The target is a KHA domain-containing protein from asterids.

Target sequence: MMAEKAYKRKCTVYPFHPWDRKDNTKHGVVLWVPHSIEALVESAVEHLKVSMDSFLFLTEDAAKILDVNMICDNQKLYLITESQ

Starting nanobody sequence: QVQLVESGGGLVQAGGSLRLSCAASGSTFSIETAGWYRQAPGKQRDFLAVIIDERFTYYADSVKGRFTISRDNAKNTAYLQMNSLKVEDTAVYYCAARFEGTDEKPYWGQGTQVTVSS

Predicted complex (target, then binder):
């Protein structure tokens, strides 16, 4: 098992699609990357005050993130929930 | 080779409705993400809406509740239903699309004019 410090990463999660380009006007939350995508969404929902039925994390280039191992340190993520 | 062709623009009275279409041709891949933008004269291009995998939609605050994005996979076409149109919605409307299985930047259509009269 690799050392905890070698895997400690943080990301910034925004509640909008990256094509909206609102990084300057809406705040994101900085979160530690946990060991599952489900844990990440739970933390993001709590801190962003969003409700969700289902979710999708995107990179700045709008590529899908399906596994926390794909998240780089200091990465921006964009959380999209299913339409209300 | 790949082209996005917008249609459905035109002149409409305030309070009216229009449906824009964005048909993809020349690609062997289906649309994965499609979006709509607009640009009024002398202004920056504004994001309006995006749809991912027919399931996830996201709207700019300025159009939420009035505009609906959708798509038809069989026709490889995205749509923007615009209701309760206002004079300030007058602009050139552009679609953008990214296709399945690519990391490419989105392709852009050439735009369609929408003019809302009072």
């Amino acid at each position: 098992m690799m050392a905890e410090k070698a895997y400690k990463r943080k990301c910034t999660v925004y509640p909008f699609h990256p094509w909206d380009r609102k990084d300057n006007t809406k705040h994101g939350v900085v979160l530690w990357v946990p060991h599952s995508i489900e844990a990440l969404v739970e933390s993001a929902v709590e801190h962003l005050k969003v409700s969700m039925d289902s979710f999708l994390f995107l990179t700045e280039d709008a590529a899908k993130i399906l596994d926390v191992n794909m998240i780089c340190d200091n990465q921006k993520l964009y959380l999209i929930t299913e339409s209300q | 080779q790949v082209q996005l062709v917008e249609s459905g623009g035109g002149l409409v009275q305030a309070g009216g409705s229009l449906r824009l279409s964005c048909a993809a041709s020349g690609s062997t891949f289906s649309i994965e993400t499609a979006g709509w933008y607009r640009q009024a004269p002398g202004k920056q291009r504004d994001f309006l809406a995006v749809i991912i995998d027919e399931r996830f939609t996201y709207y700019a605050d300025s159009v939420k509740g009035r505009f609906t994005i959708s798509r038809d996979n069989a026709k490889n076409t995205a749509y923007l239903q615009m209701n309760s149109l206002k004079v300030e919605d007058t602009a050139v409307y552009y679609c953008a699309a990214r296709f399945e299985g690519t990391d490419e930047k989105p392709y852009w259509g050439q735009g369609t004019q929408v003019t809302v009269s009072s």

Every structure and binding outcome here is a prediction drawn from a modelled interface, not a measurement.

The first design makes the binder replacements V50L and Y58T (numbering is sequential along each chain). In the starting nanobody, which serves as the parent, both positions lie in CDR2: V50 rests against target H17 and W19, while Y58 contacts target F16 and H17 and hydrogen-bonds to D20. Predicted affinity falls sharply, and the parent is kept. No reliable binding arrangement emerges. Threonine may be too short to replace the ring, or leucine may crowd the site.

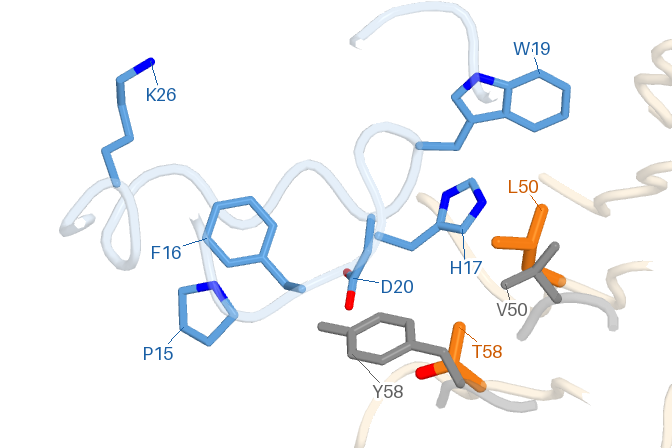
Binder Y58T and V50L near target F16, H17, W19 and D20, with old side chains gray, new ones orange and target residues blue. Only one of the repeated predictions is pictured each time, with dashes for its possible hydrogen bonds; the text follows the consensus of the predictions, so the two can differ.

The second design combines E32Y in CDR1, F56Y in CDR2 and R98Y in CDR3. E32 forms a salt bridge with target K64, F56 lies across target S54–L56 and I80–E82, and R98 hydrogen-bonds to the target backbone at D61 and A62. The modelled interface deteriorates. Y56 bonds to the backbone of target F55, and Y98 meets target W19 while keeping the D61 bond. However, Y32 only rests against target K64, and binder P106 leaves W19. These losses may outweigh the new contacts.

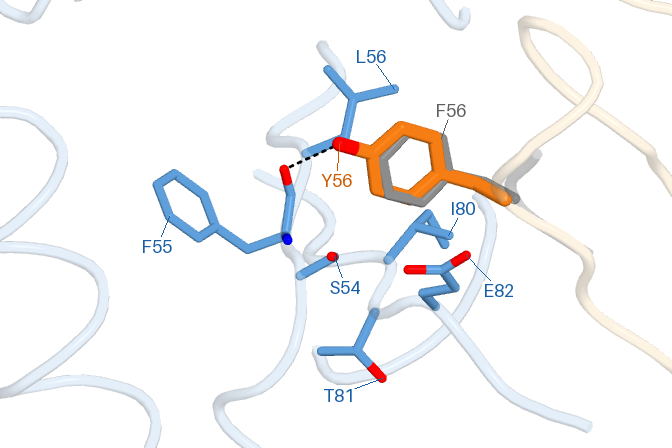
Binder F56Y beside target F55, L56, I80 and E82.

The third design carries D53I in CDR2 with R98F and P106V in CDR3. D53 pairs with target K64, R98 bonds to target D61 and A62, and P106 touches target W19. Predicted affinity rises, and this design becomes the parent. I53 lies against target K64, F98 contacts target W19 and A62, and V106 only grazes W19. Binder T57 gains a backbone hydrogen bond to target E82, while binder R55 loses its bonds to S54 and E82. Nonpolar burial around the target tryptophan plausibly compensates for the lost polar contacts, although no replacement is tested alone.

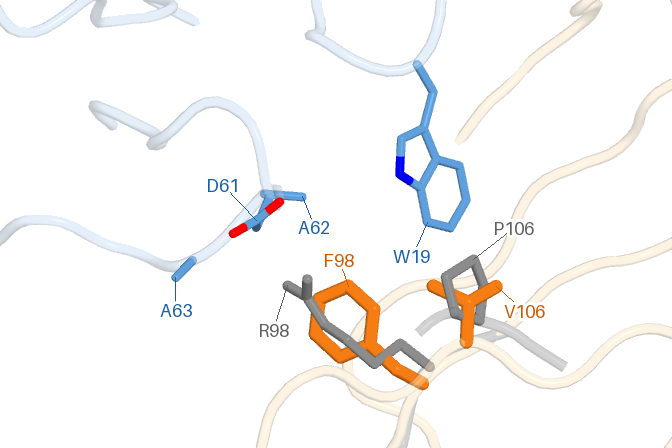
Binder R98F and P106V with target W19, D61 and A62.

The fourth design introduces F56K, Y58T and E104G. F56 covers target F55, L56 and I80, Y58 meets target F16, H17 and D20, and E104 in CDR3 touches target A63. The result is a large predicted loss. The binder cannot be placed with confidence, probably because the aromatic rings covering neighbouring target patches are removed together.

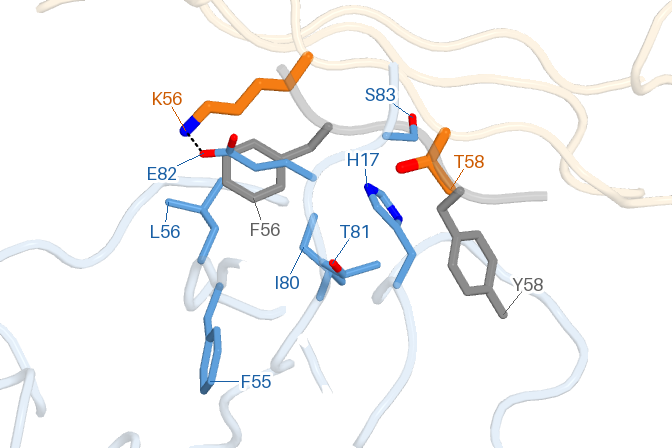
Binder F56K and Y58T near target H17, F55, L56 and I80.

In the fifth design, V50A accompanies A96G. V50 sits against target H17 and W19, and A96 in CDR3 lies just within reach of W19. The pair is expected to reduce affinity greatly, and it yields no dependable complex. Shortening both side chains may leave a gap beside the target tryptophan, and glycine may also loosen the base of CDR3.

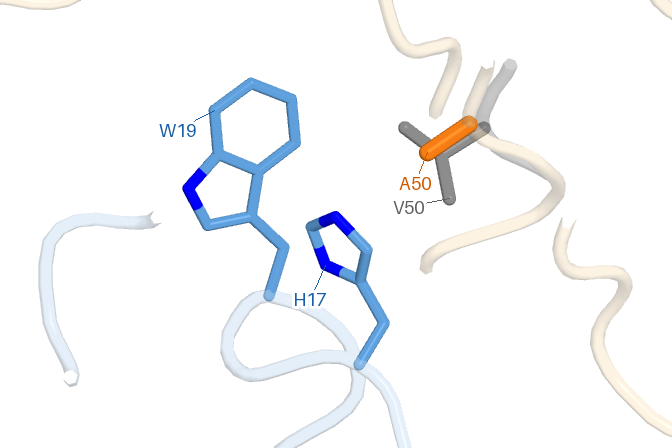
Binder V50A beside target H17 and W19.

The sixth design makes T33R, F56L and F98L. T33 in CDR1 contacts target W19, F56 covers the target patch around L56 and I80, and F98 meets target W19 and A62. Predicted affinity falls steeply, and the binding geometry is uncertain. Leucine is hydrophobic but lacks a flat ring face, and a long, charged arginine may fit poorly beside the tryptophan.

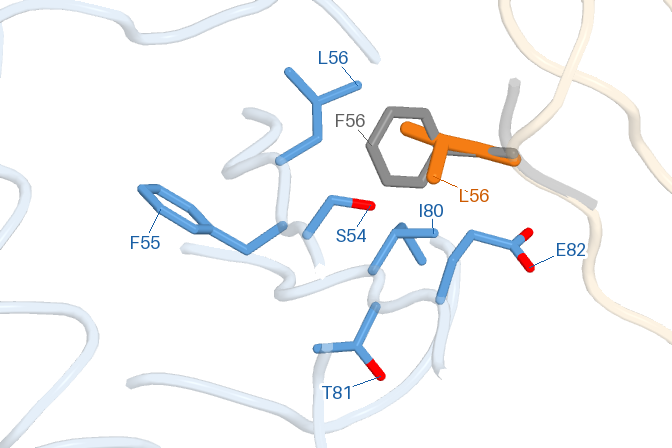
Binder F56L, laid onto the parent's pose, near target F55, L56 and I80.

The seventh design combines E32D, G35N and Y58V. E32 pairs with target K64, G35 in CDR1 grazes target W19, and Y58 engages target F16, H17 and D20. A predicted loss follows, and the binder shifts. D32 keeps the salt bridge, and N35 hydrogen-bonds to target H17 and touches W19, but V58 now meets target I80. Binder framework residues R45, D46 and F47 gain contacts, whereas T33 and V50 lose target W19 and F56 loses target L56. The ring at position 58 may help hold the original orientation.

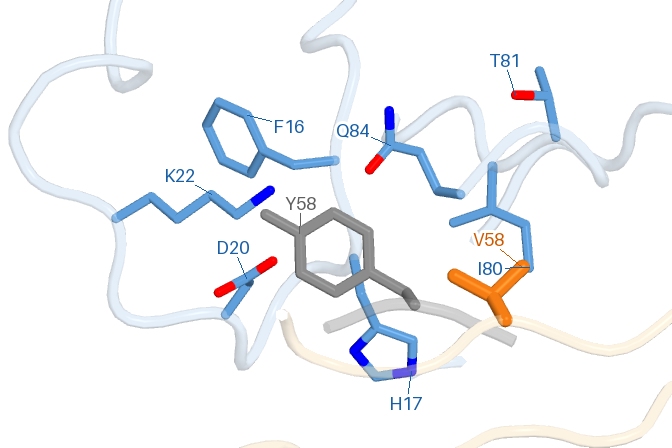
Binder Y58V with target F16, H17, D20 and I80.

T33S, I53L and Y58L make up the eighth design. In the parent, T33 touches target W19, I53 touches target K64, and Y58 lies on target F16 and H17 while bonding to D20. The modelled interface deteriorates severely, leaving no trustworthy contacts to inspect. Y58L is the least conservative replacement and a plausible cause, since leucine offers neither a ring nor a side-chain hydrogen-bond donor.

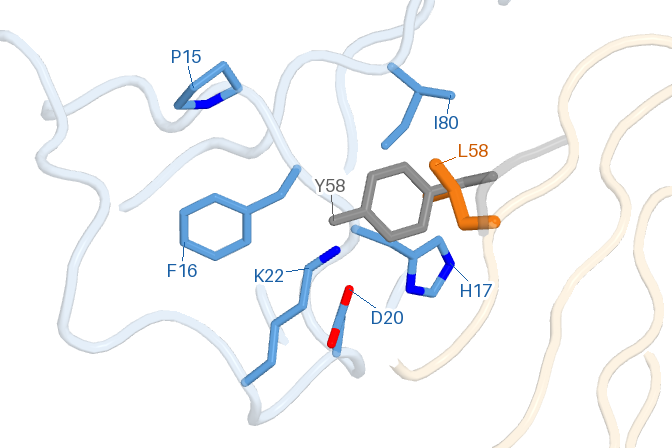
Binder Y58L near target F16, H17 and D20.

The ninth design pairs A34G with F56K. A34 in CDR1 has marginal contact with target W19, while F56 spans target S54–L56, I80 and E82. Predicted affinity falls far below the parent's. K56 hydrogen-bonds to target S54 and still reaches L56 and I80, but no longer target F55. Binder R55 and T57 gain contact with target Q84, while the T57 bond to target E82 and the F98 contact with target A62 disappear. A flexible, charged lysine probably covers this hydrophobic patch less well than phenylalanine.

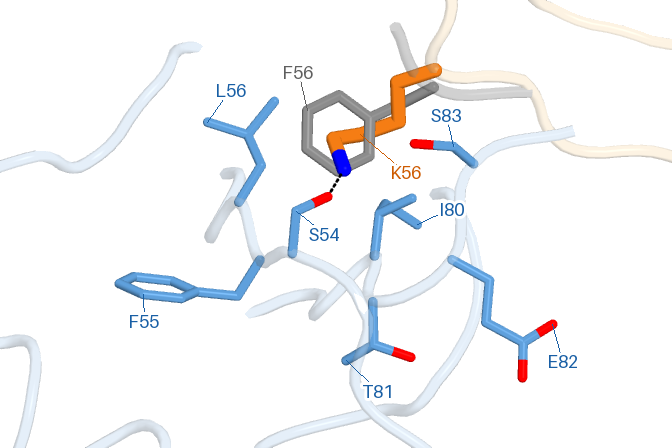
Binder F56K beside target S54, F55, L56 and I80.

The tenth design carries E32K and F56M, replacing the salt-bridge partner of target K64 and the ring over target F55, L56 and I80. The predicted loss is large, and no well-defined complex results. K32 would bring a positive charge toward the target lysine, and flexible methionine may not reproduce the fit of a rigid ring.

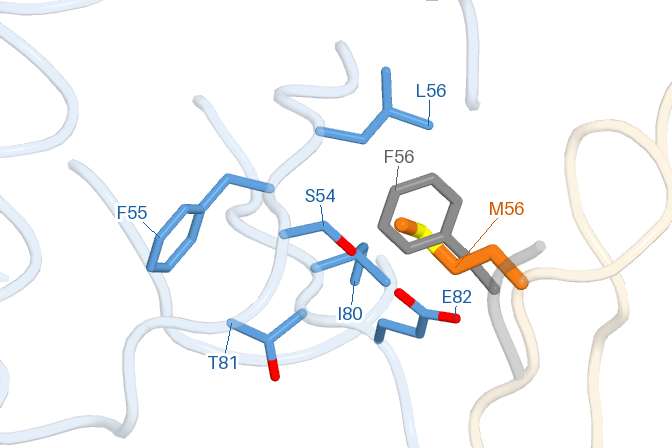
Binder F56M with target F55, L56 and I80.

The eleventh design introduces A34P, F56W and V106I. A34 and V106 sit at the fringe of target W19, and F56 occupies the target's L56 and I80 patch. Together they are expected to reduce affinity substantially. The binder's placement is unresolved, but tryptophan may be too bulky here, and proline may distort the backbone at the end of CDR1.

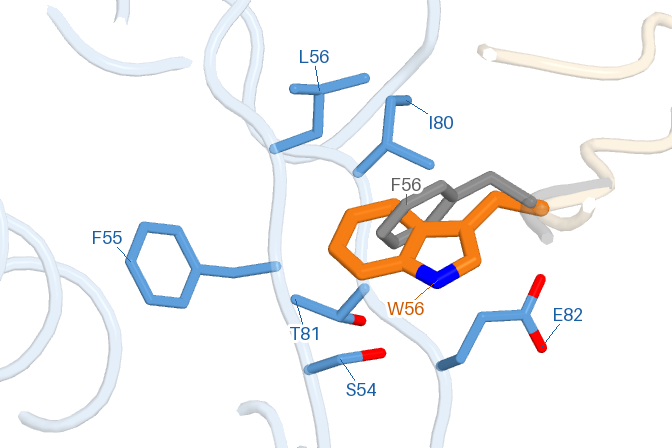
Binder F56W, laid onto the parent's pose, near target F55, L56 and I80.

The twelfth design makes G35Y, I52Y and A96W. G35 and A96 lightly brush target W19, and I52 in CDR2 contacts target L56. The modelled interface deteriorates markedly. Y35 reaches target H17 and W19, and Y52 bonds to target H17 while touching L56, K64 and I80, but W96 finds no stable partner. Binder T33 and V50 both lose target W19, and V50 also loses H17. The added bulk seems to displace existing packing.

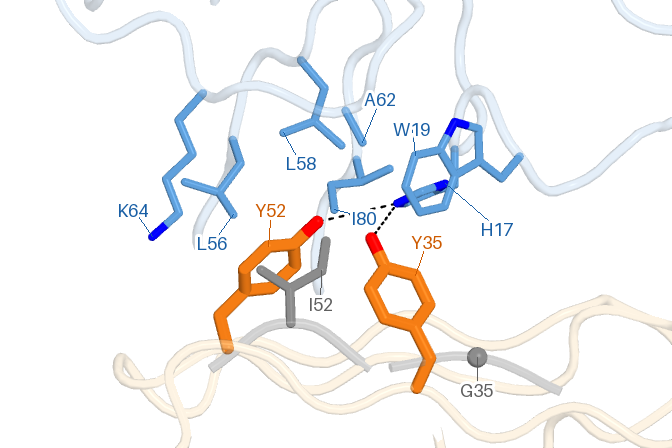
Binder I52Y and G35Y among target H17, W19, L56 and K64.

The thirteenth design combines A34P, R55L and V106I. A34 and V106 skim target W19, and R55 in CDR2 has only faint contact with target S54 and E82. Predicted affinity falls sharply, with no credible binding arrangement. These minor contacts do not explain the result. Backbone strain from proline is possible, but A34P and V106I appear together both times and cannot be separated.

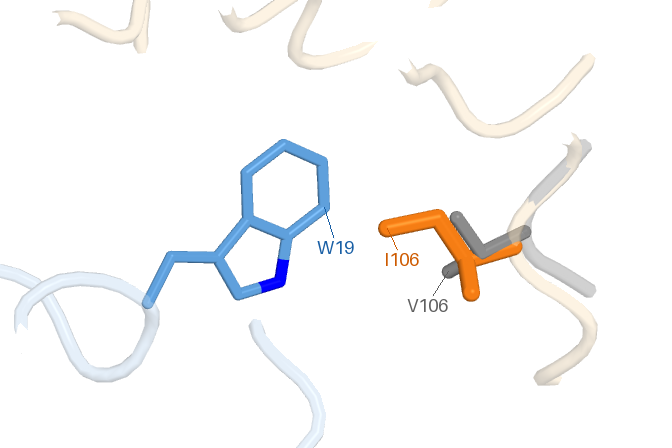
Binder V106I, laid onto the parent's pose, beside target W19.

The fourteenth design pairs R55F with Y58W. R55 lies at the edge of target S54 and E82, and Y58 contacts target F16 and H17 and bonds to D20. The modelled interface improves, making this design the parent. W58 keeps the tyrosine's contacts, including the hydrogen bond, and binder F55 rests on target Q84, with a bond between their backbones. Binder E54 gains a salt bridge to target K64, and T57 now bonds to target E82 backbone to backbone. Binder F56 loses E82, and binder D61 loses its salt bridge to target K22. The indole's broader face, which comes with a hydrogen-bond donor, may help, as may the pairing along the target's C-terminal end.

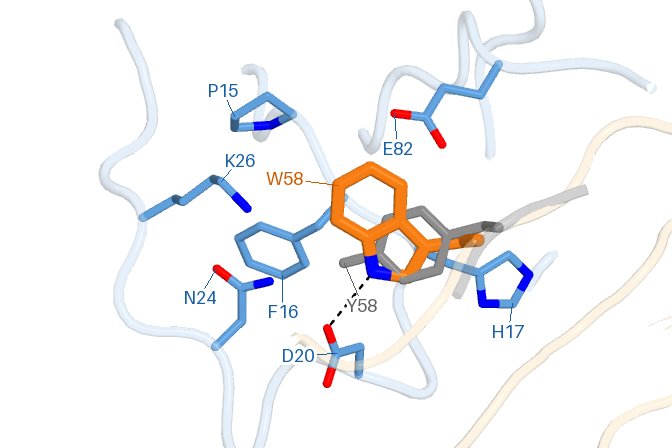
Binder Y58W with target F16, H17 and D20.

The fifteenth design carries T33I, F98Y and E104R. T33 contacts target W19, F98 contacts target W19 and A62, and E104 touches target A63. This brings a large predicted loss. I33 still meets the tryptophan, but Y98 has no lasting target contact, R104 only brushes target D61, and binder T57 loses its bond to target E82. The added hydroxyl may be hard to accommodate where phenylalanine sits, or the charge reversal may reposition CDR3.

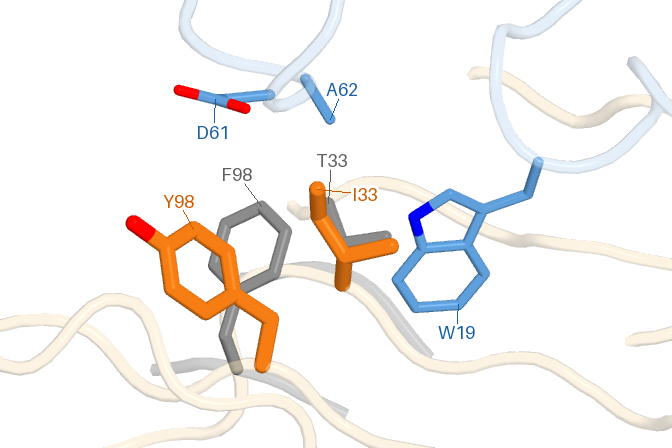
Binder F98Y and T33I near target W19, D61 and A62.

The sixteenth design makes T33Y, F56N and T57K. T33 lies against target W19, F56 covers target S54–L56, I80 and S83, and T57 in CDR2 pairs with the backbone of target E82. Predicted affinity falls greatly, and no convincing complex is found. Small, polar asparagine probably leaves the hydrophobic patch poorly covered, while tyrosine may crowd the target tryptophan.

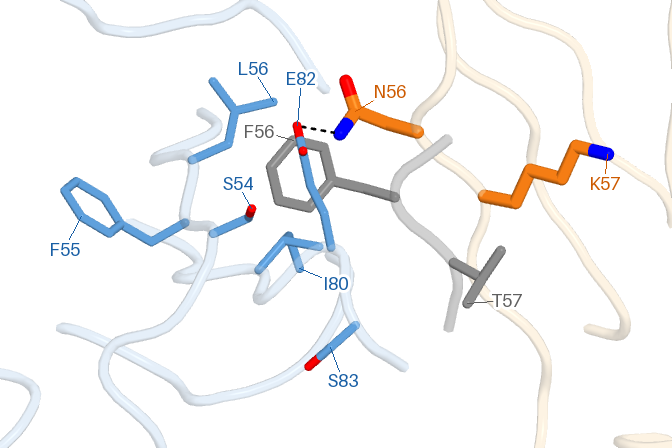
Binder F56N and T57K beside target F55, L56, I80 and E82.

The fourteenth design is the best overall. It carries D53I, R98F and P106V from the third design together with R55F and Y58W. Its interface is modelled with confidence, and its predicted gain over the starting nanobody is large.

Final nanobody sequence: QVQLVESGGGLVQAGGSLRLSCAASGSTFSIETAGWYRQAPGKQRDFLAVIIIEFFTWYADSVKGRFTISRDNAKNTAYLQMNSLKVEDTAVYYCAAFFEGTDEKVYWGQGTQVTVSS

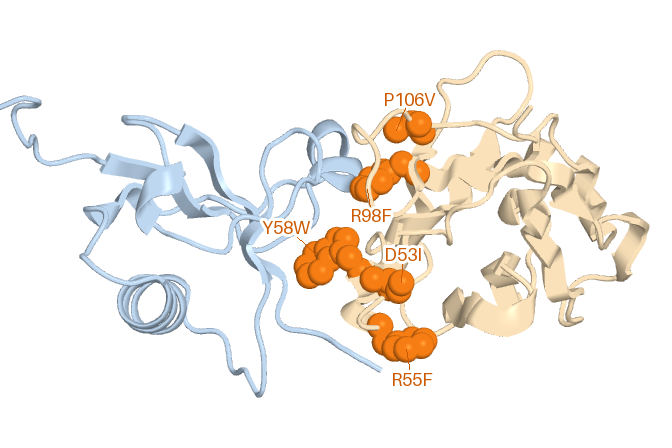
The whole final complex, with the target pale blue, the binder pale orange and side chains that differ from the start as orange spheres.

The predictions favor a binder that surrounds target W19 with close, largely nonpolar packing and covers the adjacent patches with aromatic rings. Because every design changes several residues, preferences at single positions remain inferences. Target W19 is enclosed by binder T33, Y37, F47, V50, A96 and F98, with phenylalanine the favored residue at 98. Binder position 58 is best served by an aromatic side chain that can lie on target F16 and H17 and donate a hydrogen bond to D20, as tryptophan and tyrosine do. Position 56 favors phenylalanine against target F55, L56 and I80: every design with tyrosine, tryptophan, leucine, methionine, lysine or asparagine there shows a predicted loss.

Around this core, the predictions favor acidic binder residues at 32 and 54 facing target K64, and backbone pairing of binder F55 and T57 with target Q84 and E82. They disfavor removing the rings at binder positions 56, 58 and 98, resizing the residues at 33, 35, 50 and 96 around the target tryptophan, putting proline or glycine at 34, and introducing positive charge at 32 or 104.